A phenylalanine sits in a loop of this target, between a helix and a run of polar residues, offering an aromatic ring to anything that docks beside the neighboring strand. The target is a DUF2922 domain-containing protein from Clostridium, possibly just one domain of it, and the binder is a nanobody.

The target sequence: MEYTLAMNFLTESGLKTTLSVSGVKTSLTKDEVNALMDIVISKNIFETNSGDLVKKAGAQLTQRQVTKFDVA

The starting nanobody: QVQLVESGGGSVQAGGSLRLSCAASGKTDGIFFMGWFRQAPGKEREGVAALPLRRGRTYYADSVKGRFTVSLDNAKNTVYLQMNSLKPEDTALYYCAALRLLSEDLLFLNLEFYWGQGTQVTVSA

Predicted structure:
């Protein structure tokens, strides 16, 4: 199972910015996503031209499952 | 595809030092961050340290701040974790990780996560 976590933030200037992370091999709980987004904000690890990421604006976790068919 | 190979794990007594290495190969031209996670038996995997290869800020978990240093050899696409003043609670399987930039526009960063196989660090009292 692969997951994609999309995290939405507001910048200092009020723009909405999305950080999307794929290749996550485990599901995440609401509390884990909240904690991760809090770290992104409090540690200010991503720099943007519109200023720092300062507020959480939502998140989505998408599960991807692939079934391959050999058709010949 | 990015491959990550860790080395430098081992056993050490409390107060000792170890240096972990993680070499990245494959499609390394888009790597945005590299860093380290760890997982002790019966615990959740936790972030330890990370540094940017392009832009951003270096991260350290509070539990390792002042004792661990993450660094980069850009020419070799290799990240190091210097671990000083080791404690028994630092015992864990240490994983290298990388975030690769797949695409970016004005309001969107699309990243992909890669893991190494892990290297064991054991700190005895």
């Amino acid at each position: 199972m692969e997951y994609t976590l999309a995290m939405n933030f507001l910048t200092e200037s009020g723009l909405k910015t999305t950080l999307s992370v794929s290749g996550v091999k485990t599901s995440l709980t609401k509390d884990e996503v909240n904690a991760l987004m809090d770290i992104v904000i409090s540690k200010n690890i991503f720099e943007t031209n519109s200023g720092d990421l300062v507020k959480k604006a939502g998140a989505q976790l998408t599960q991807r499952q692939v079934t391959k068919f050999d058709v010949a | 595809q990015v491959q990550l190979v860790e080395s430098g794990g081992g056993s050490v007594q409390a107060g000792g030092s170890l240096r972990l290495s993680c070499a990245a190969s494959g499609k390394t031209d888009g790597i945005f961050f590299m860093g380290w996670f760890r997982q002790a038996p019966g615990k959740e995997r936790e972030g330890v340290a990370a540094l940017p290869l392009r832009r951003g800020r270096t991260y350290y978990a509070d539990s390792v701040k002042g004792r661990f240093t993450v660094s980069l050899d850009n020419a070799k696409n290799t990240v190091y974790l210097q671990m000083n003043s080791l404690k028994p609670e630092d015992t864990a399987l240490y994983y290298c990780a990388a975030l690769r930039l797949l695409s970016e526009d004005l309001l969107f960063l699309n990243l992909e996560f890669y893991w190494g196989q892990g290297t064991q660090v054991t700190v005895s009292a």

Positions are numbered straight along each chain, with no antibody numbering scheme. All structures and effects here are predictions from a structural model, and none has been verified by experiment.

That phenylalanine is the target's F46, and the nanobody's F32, F33, L109 and L111 gather around it. CDR3 pairs backbone to backbone with the target's strand at T18, S20 and S22, while CDR2 covers the target from I39 to E47. Each candidate edits the best nanobody so far, the incumbent, and is compared with it.

What's the likely effect of L107->Y, at a CDR3 leucine that leans on the target's L15 and bonds through its backbone to T18? Likely a gain in binding. Tyrosine keeps both interactions, and the nanobody's L99 now reaches the target's F46. The broader ring may suit this spot at the strand's end. This candidate becomes the incumbent.

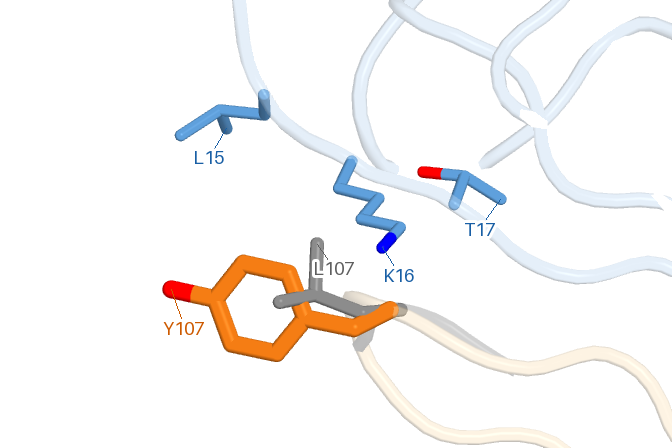
L107->Y beside the target's L15, K16 and T17, with the old side chain in gray, the new one in orange and target residues in blue. The close-ups each come from a single predicted structure, whose polar contacts are dashed; the description keeps to bonds found in a majority of the models.

Does the L106->D + F108->L + F113->L variant still hold onto the target as well as before? In CDR3, L106 touches the target's N49 and hydrogen-bonds to S50, F108 lies over T18 and S20, and F113 covers V21 and G23 while pairing with S22. Yes, and the model says even better. D106 makes backbone hydrogen bonds to T17 and S50, L108 touches only T18, and L113 keeps just the pairing. Aspartate may suit its polar surroundings, though no edit can be credited individually. All three are carried forward.

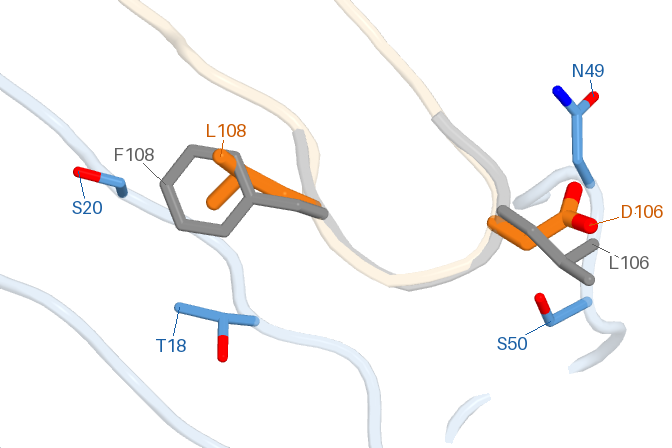
L106->D and F108->L with the target's T18, S20, N49 and S50.

Is F32->Y + D105->S likely to strengthen binding? F32, in CDR1, rests against the target's F46, and D105, in CDR3, has no lasting contact. No, it is probably neutral. Tyrosine preserves the ring-to-ring contact and serine only grazes the target's N49, so little changes at either position. The incumbent stays.

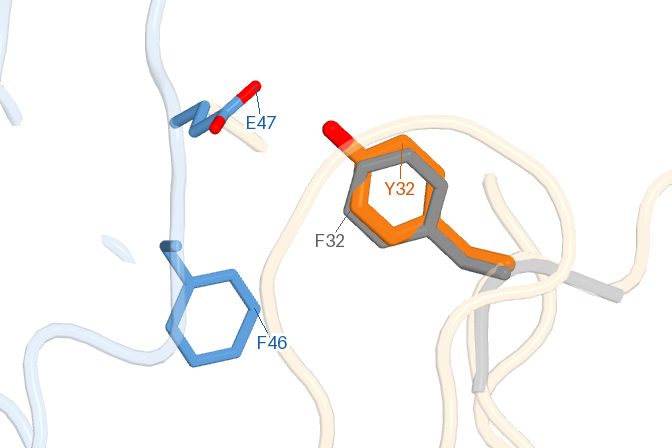
F32->Y near the target's F46 and E47.

Is the P52->L variant, which replaces a CDR2 proline with no regular target contact, going to bind worse? Yes, it is predicted to be far worse. Leucine finds no partner either. The nanobody's F33 leaves the target's I45 and F46, and its R55 trades a hydrogen bond to E47's backbone for a salt bridge. The proline may be shaping CDR2 and positioning its neighbors.

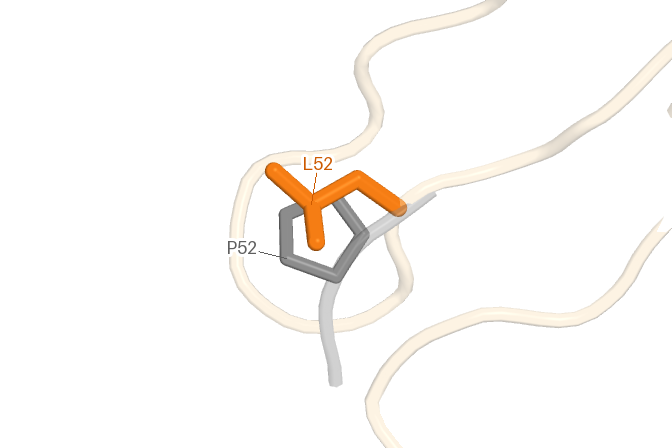
P52->L, with no target residue close enough to be drawn.

What's the likely effect of G30->S + F32->Y in CDR1, where G30 stays clear of the target and F32 meets its F46? Likely a gain in binding. S30 also stays clear, and Y32 keeps the aromatic contact. The nanobody's R55 gains a hydrogen bond to the target's N49, and its L109 settles against F46. Serine might steady the loop, but neither edit is tested alone. This pair joins the incumbent.

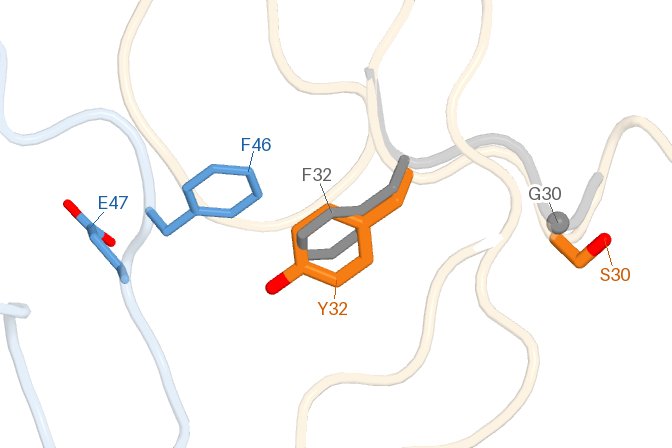
G30->S and F32->Y with the target's F46 and E47.

Does the R57->G + D105->S + Y107->P variant hold on as well as the incumbent? R57, in CDR2, lies along the target's N44 and pairs with I45's backbone, D105 grazes N49, and Y107 pairs with T18. No, it is expected to hold less well. G57 pairs with K43 instead, S105 makes no contact, and P107 keeps the T18 bond. The nanobody's R55 shifts from the target's E47 and N49 to N44 and I45, suggesting that CDR2 has slipped.

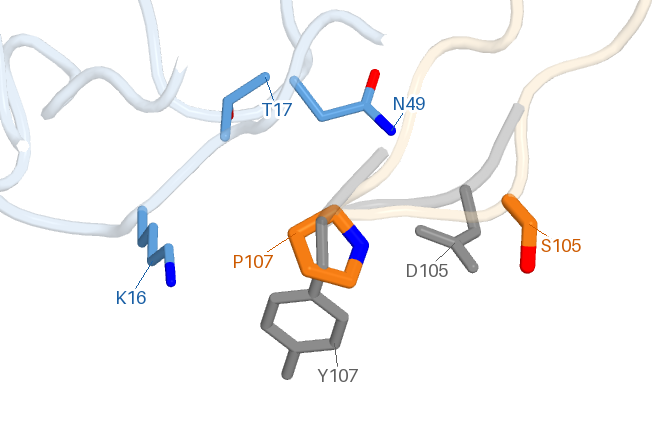
D105->S and Y107->P near the target's K16, T17 and N49.

Is P52->L + Y107->P likely to strengthen binding, given that P52 is off the interface and Y107 bonds to the target's T18? No, it probably weakens it greatly. The model cannot place this nanobody reliably, so there are no contacts to interpret. Removing a proline from CDR2 and adding one to CDR3 could distort both loops.

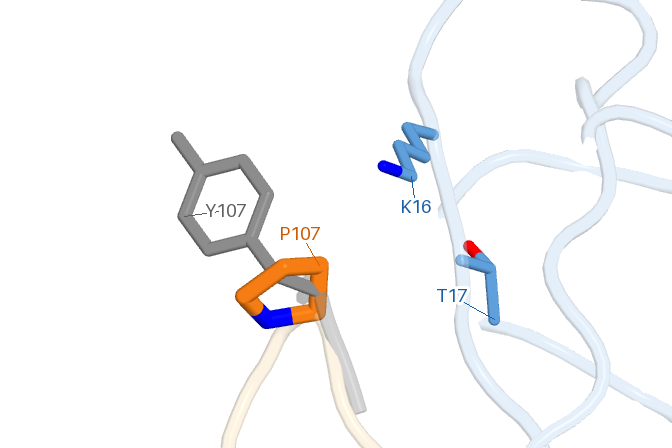
Y107->P beside the target's K16 and T17.

Is the D105->S + Y107->P + E112->H variant going to bind worse? D105 and E112, both in CDR3, just brush the target's N49 and S22 respectively, and Y107 pairs with T18. Yes, the prediction is worse. H112 touches and hydrogen-bonds to S22, P107 still pairs, and S105 loses touch. The nanobody's D106 and R55 give up their bonds to the target's T17 and E47, which may outweigh what histidine adds.

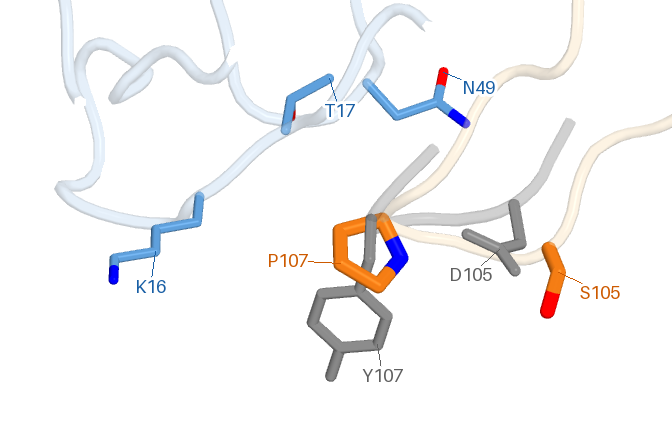
D105->S and Y107->P with the target's K16, T17 and N49.

What's the likely effect of G56->A + R57->V + Y107->V? G56, in CDR2, skims the target's I45 and E47, R57 meets N44 and I45, and Y107 pairs with T18. Likely a large loss in binding. A56 falls out of contact, V57 touches K43 and drops the I45 pairing, and V107 keeps its backbone bond. The CDR2 turn may need glycine's flexibility or arginine's reach, though the edits cannot be separated.

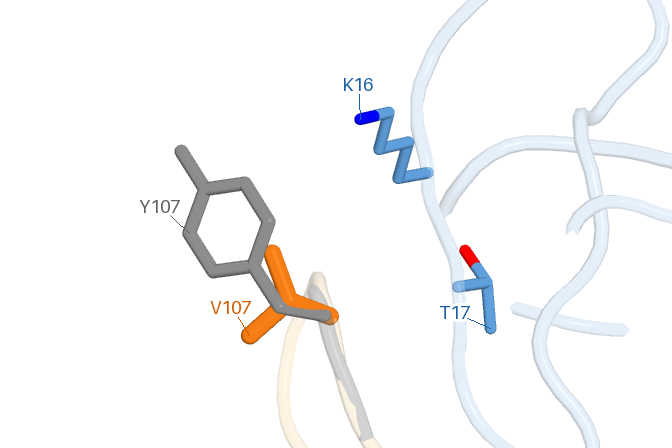
Y107->V next to the target's K16 and T17.

Does the nanobody hold on as well with just Y107->P, at the residue pairing with the target's T18? No, it is modelled as holding far less well. That bond survives, but the nanobody's D106 loses the target's T17, E104 leaves N49, and R55 lets go of E47's backbone. Proline's rigid ring probably bends the CDR3 stretch entering the strand, and could account for much of the earlier losses involving this edit.

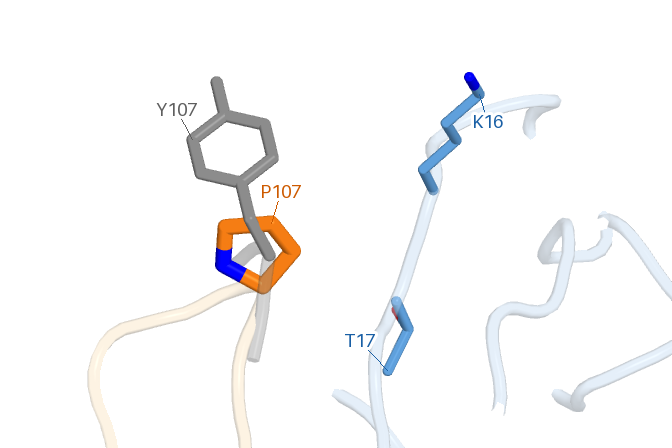
Y107->P by the target's K16 and T17.

Is P52->L + E112->H likely to strengthen binding, where P52 has no target partner and E112 only grazes the target's S22? No, it probably weakens it. L52 reaches the target's I45 and H112 bonds to S22. However, the nanobody's F33 loses F46, and its R55 loses E47 and N49, again suggesting that CDR2 rearranges without its proline.

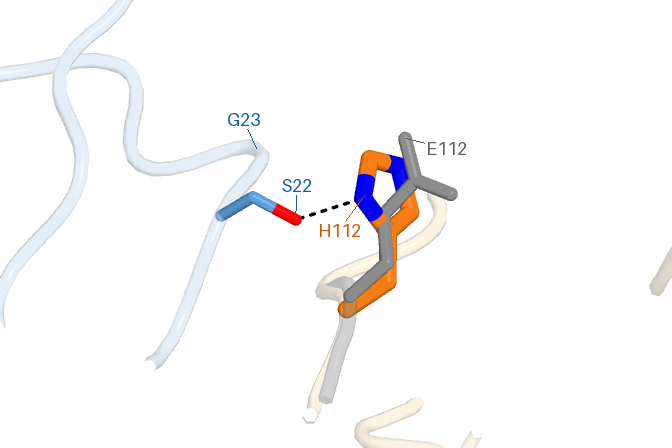
E112->H with the target's S22 and G23.

Is the Y107->P + E112->H variant, which alters residues meeting the target's T18 and S22, going to bind worse? Yes, far worse in the model. P107 keeps its pairing and H112 bonds to S22, but the nanobody docks differently, pulling its F33 off the target's F46 and breaking R55's bonds to E47's backbone and N49. Histidine apparently cannot offset the proline.

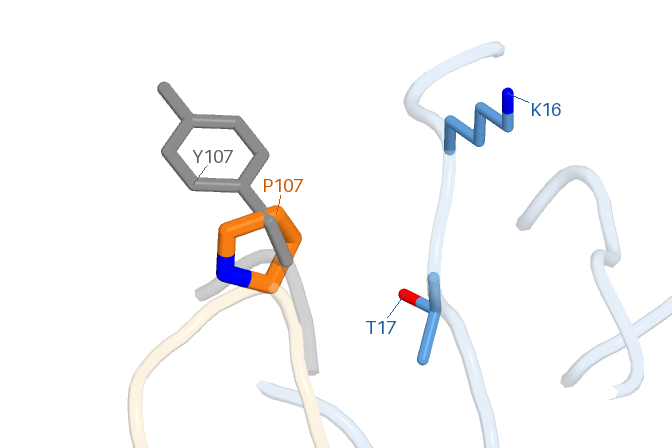
Y107->P close to the target's K16 and T17.

What's the likely effect of P52->L alone on the present incumbent, whose proline still makes no lasting target contact? Likely a loss in binding. Leucine now touches the target's E47, but the nanobody's R57 unpairs from I45, and R55 again swaps hydrogen bonds for a salt bridge. With or without a contact of its own, leucine seems to disturb the loop.

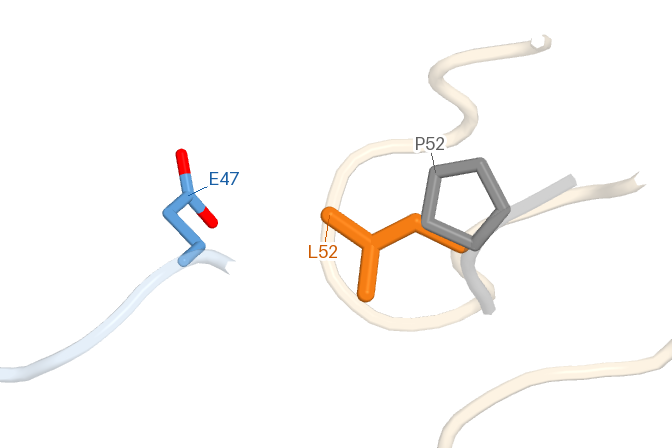
P52->L beside the target's E47.

Does the E104->S + L109->T variant hold on as well as before? In CDR3, E104 rests against the target's N49, while L109 pairs with T18 and S20 and nestles against L19 and F46. No, it is predicted to hold far less well, and no trustworthy docked arrangement emerges. A small polar threonine would plausibly fill that greasy site poorly, though the serine may share the blame.

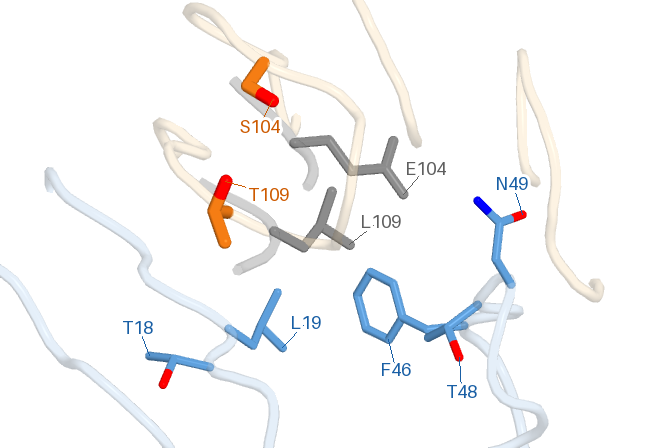
E104->S and L109->T with the target's T18, L19, F46, T48 and N49.

Is L113->Q likely to strengthen binding, at a CDR3 residue whose only link is a backbone bond to the target's S22? No, it is probably neutral. Glutamine keeps the bond and lies along the target's V21, G23 and V24 without evident benefit. The backbone seems to matter most here, and the incumbent keeps its leucine.

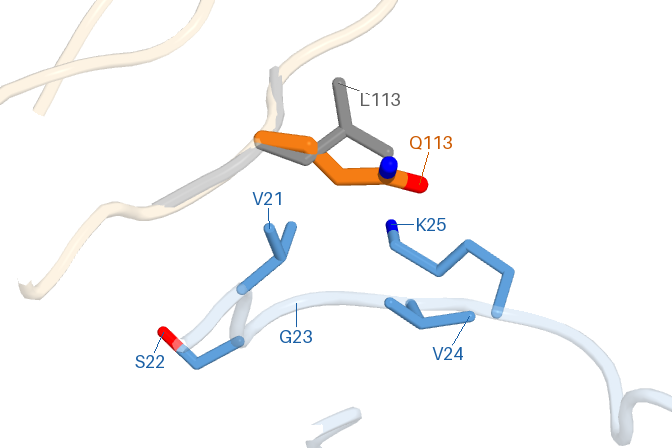
L113->Q along the target's V21, S22, G23, V24 and K25.

Is the G56->H + D105->Y + Y107->H variant going to bind worse? G56 brushes the target's I45 and E47, D105 brushes N49, and Y107 pairs with T18. Yes, it is expected to be far worse. H107 keeps the pairing and touches L15, but H56 and Y105 find no partner. The nanobody's R55 and R57 lose their hydrogen bonds to the target's loop, so bulk at position 56 is a plausible, unproven cause.

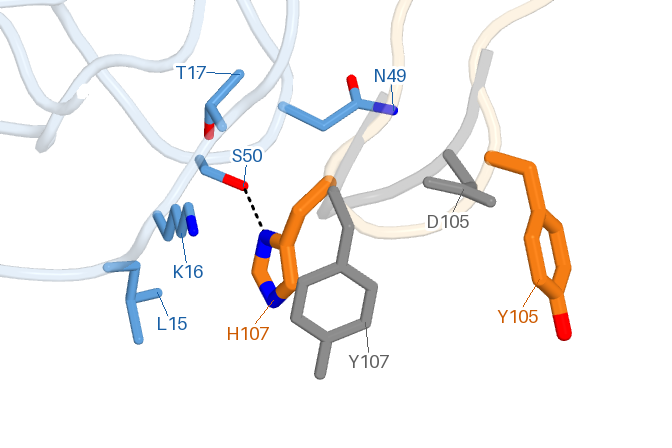
D105->Y and Y107->H with the target's L15, K16, T17, N49 and S50.

What's the likely effect of Y107->P + N110->R, where Y107 pairs with the target's T18 and N110, also in CDR3, skims S20? Likely a large loss in binding. P107 still pairs and arginine still only skims, while the nanobody's D106 loses both T17 and S50 on the target. This resembles the disruption from the proline alone.

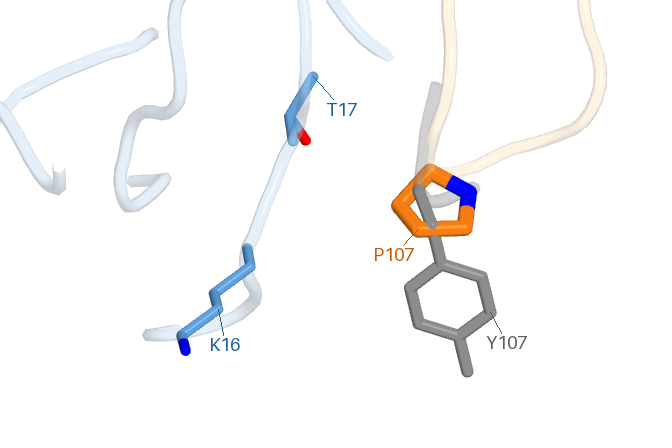
Y107->P near the target's K16 and T17.

Does the L102->S + Y107->T variant hold on as well as the incumbent? L102, in CDR3, lightly touches the target's S22, and Y107 pairs with T18. No, the model has it holding less well. S102 loses contact and T107 keeps the pairing, while the nanobody's D106 and L109 lose the target's T17 and F46 respectively. Either smaller side chain could leave CDR3 less well supported.

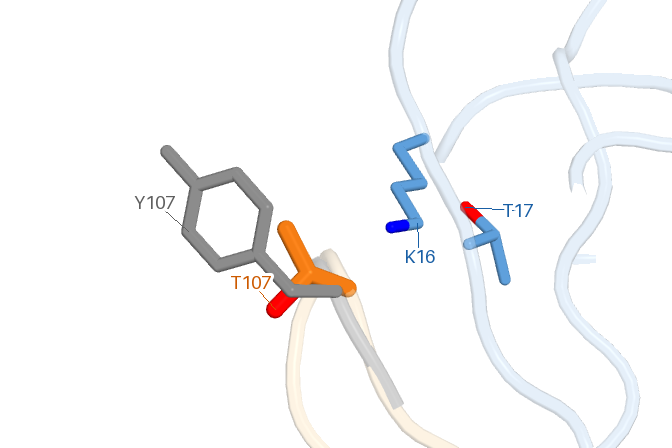
Y107->T beside the target's K16 and T17.

The best design overall carries G30->S + F32->Y + L106->D + L107->Y + F108->L + F113->L. It is predicted to bind far better than the starting nanobody, with a confidently modelled interface.

Its sequence: QVQLVESGGGSVQAGGSLRLSCAASGKTDSIYFMGWFRQAPGKEREGVAALPLRRGRTYYADSVKGRFTVSLDNAKNTVYLQMNSLKPEDTALYYCAALRLLSEDDYLLNLELYWGQGTQVTVSA

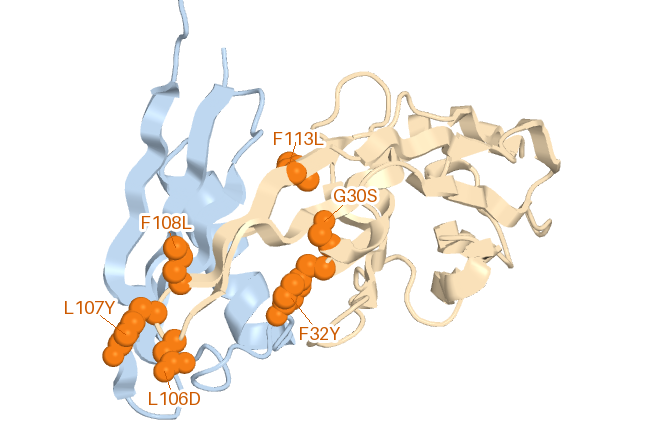
The whole final complex, with the target in pale blue, the nanobody in pale orange and the side chains that differ from the start as orange spheres.

For this target, the predictions favor a CDR3 that pairs with the strand at T18, S20 and S22, plus a hydrophobic cradle for F46, built from aromatics at nanobody positions 32 and 33 and leucines at 109 and 111. Tyrosine fares best at 107. Aspartate at 106 and leucine at 108 work as part of a group, and 113 accepts leucine or glutamine.

On the other side, the favored CDR2 keeps P52 and G56, with R55 hydrogen-bonding to the target's E47 and N49 and R57 pairing with I45. The nanobody's Y59 and D62 meet the target's K43 through packing and opposite charge.

The predictions argue most clearly against proline at 107 and leucine at 52. They also suggest caution with replacing G56 or R57, or making 109 polar, though those edits appear only in combinations. An added contact seems worth little here if it unsettles the loops that carry the interface.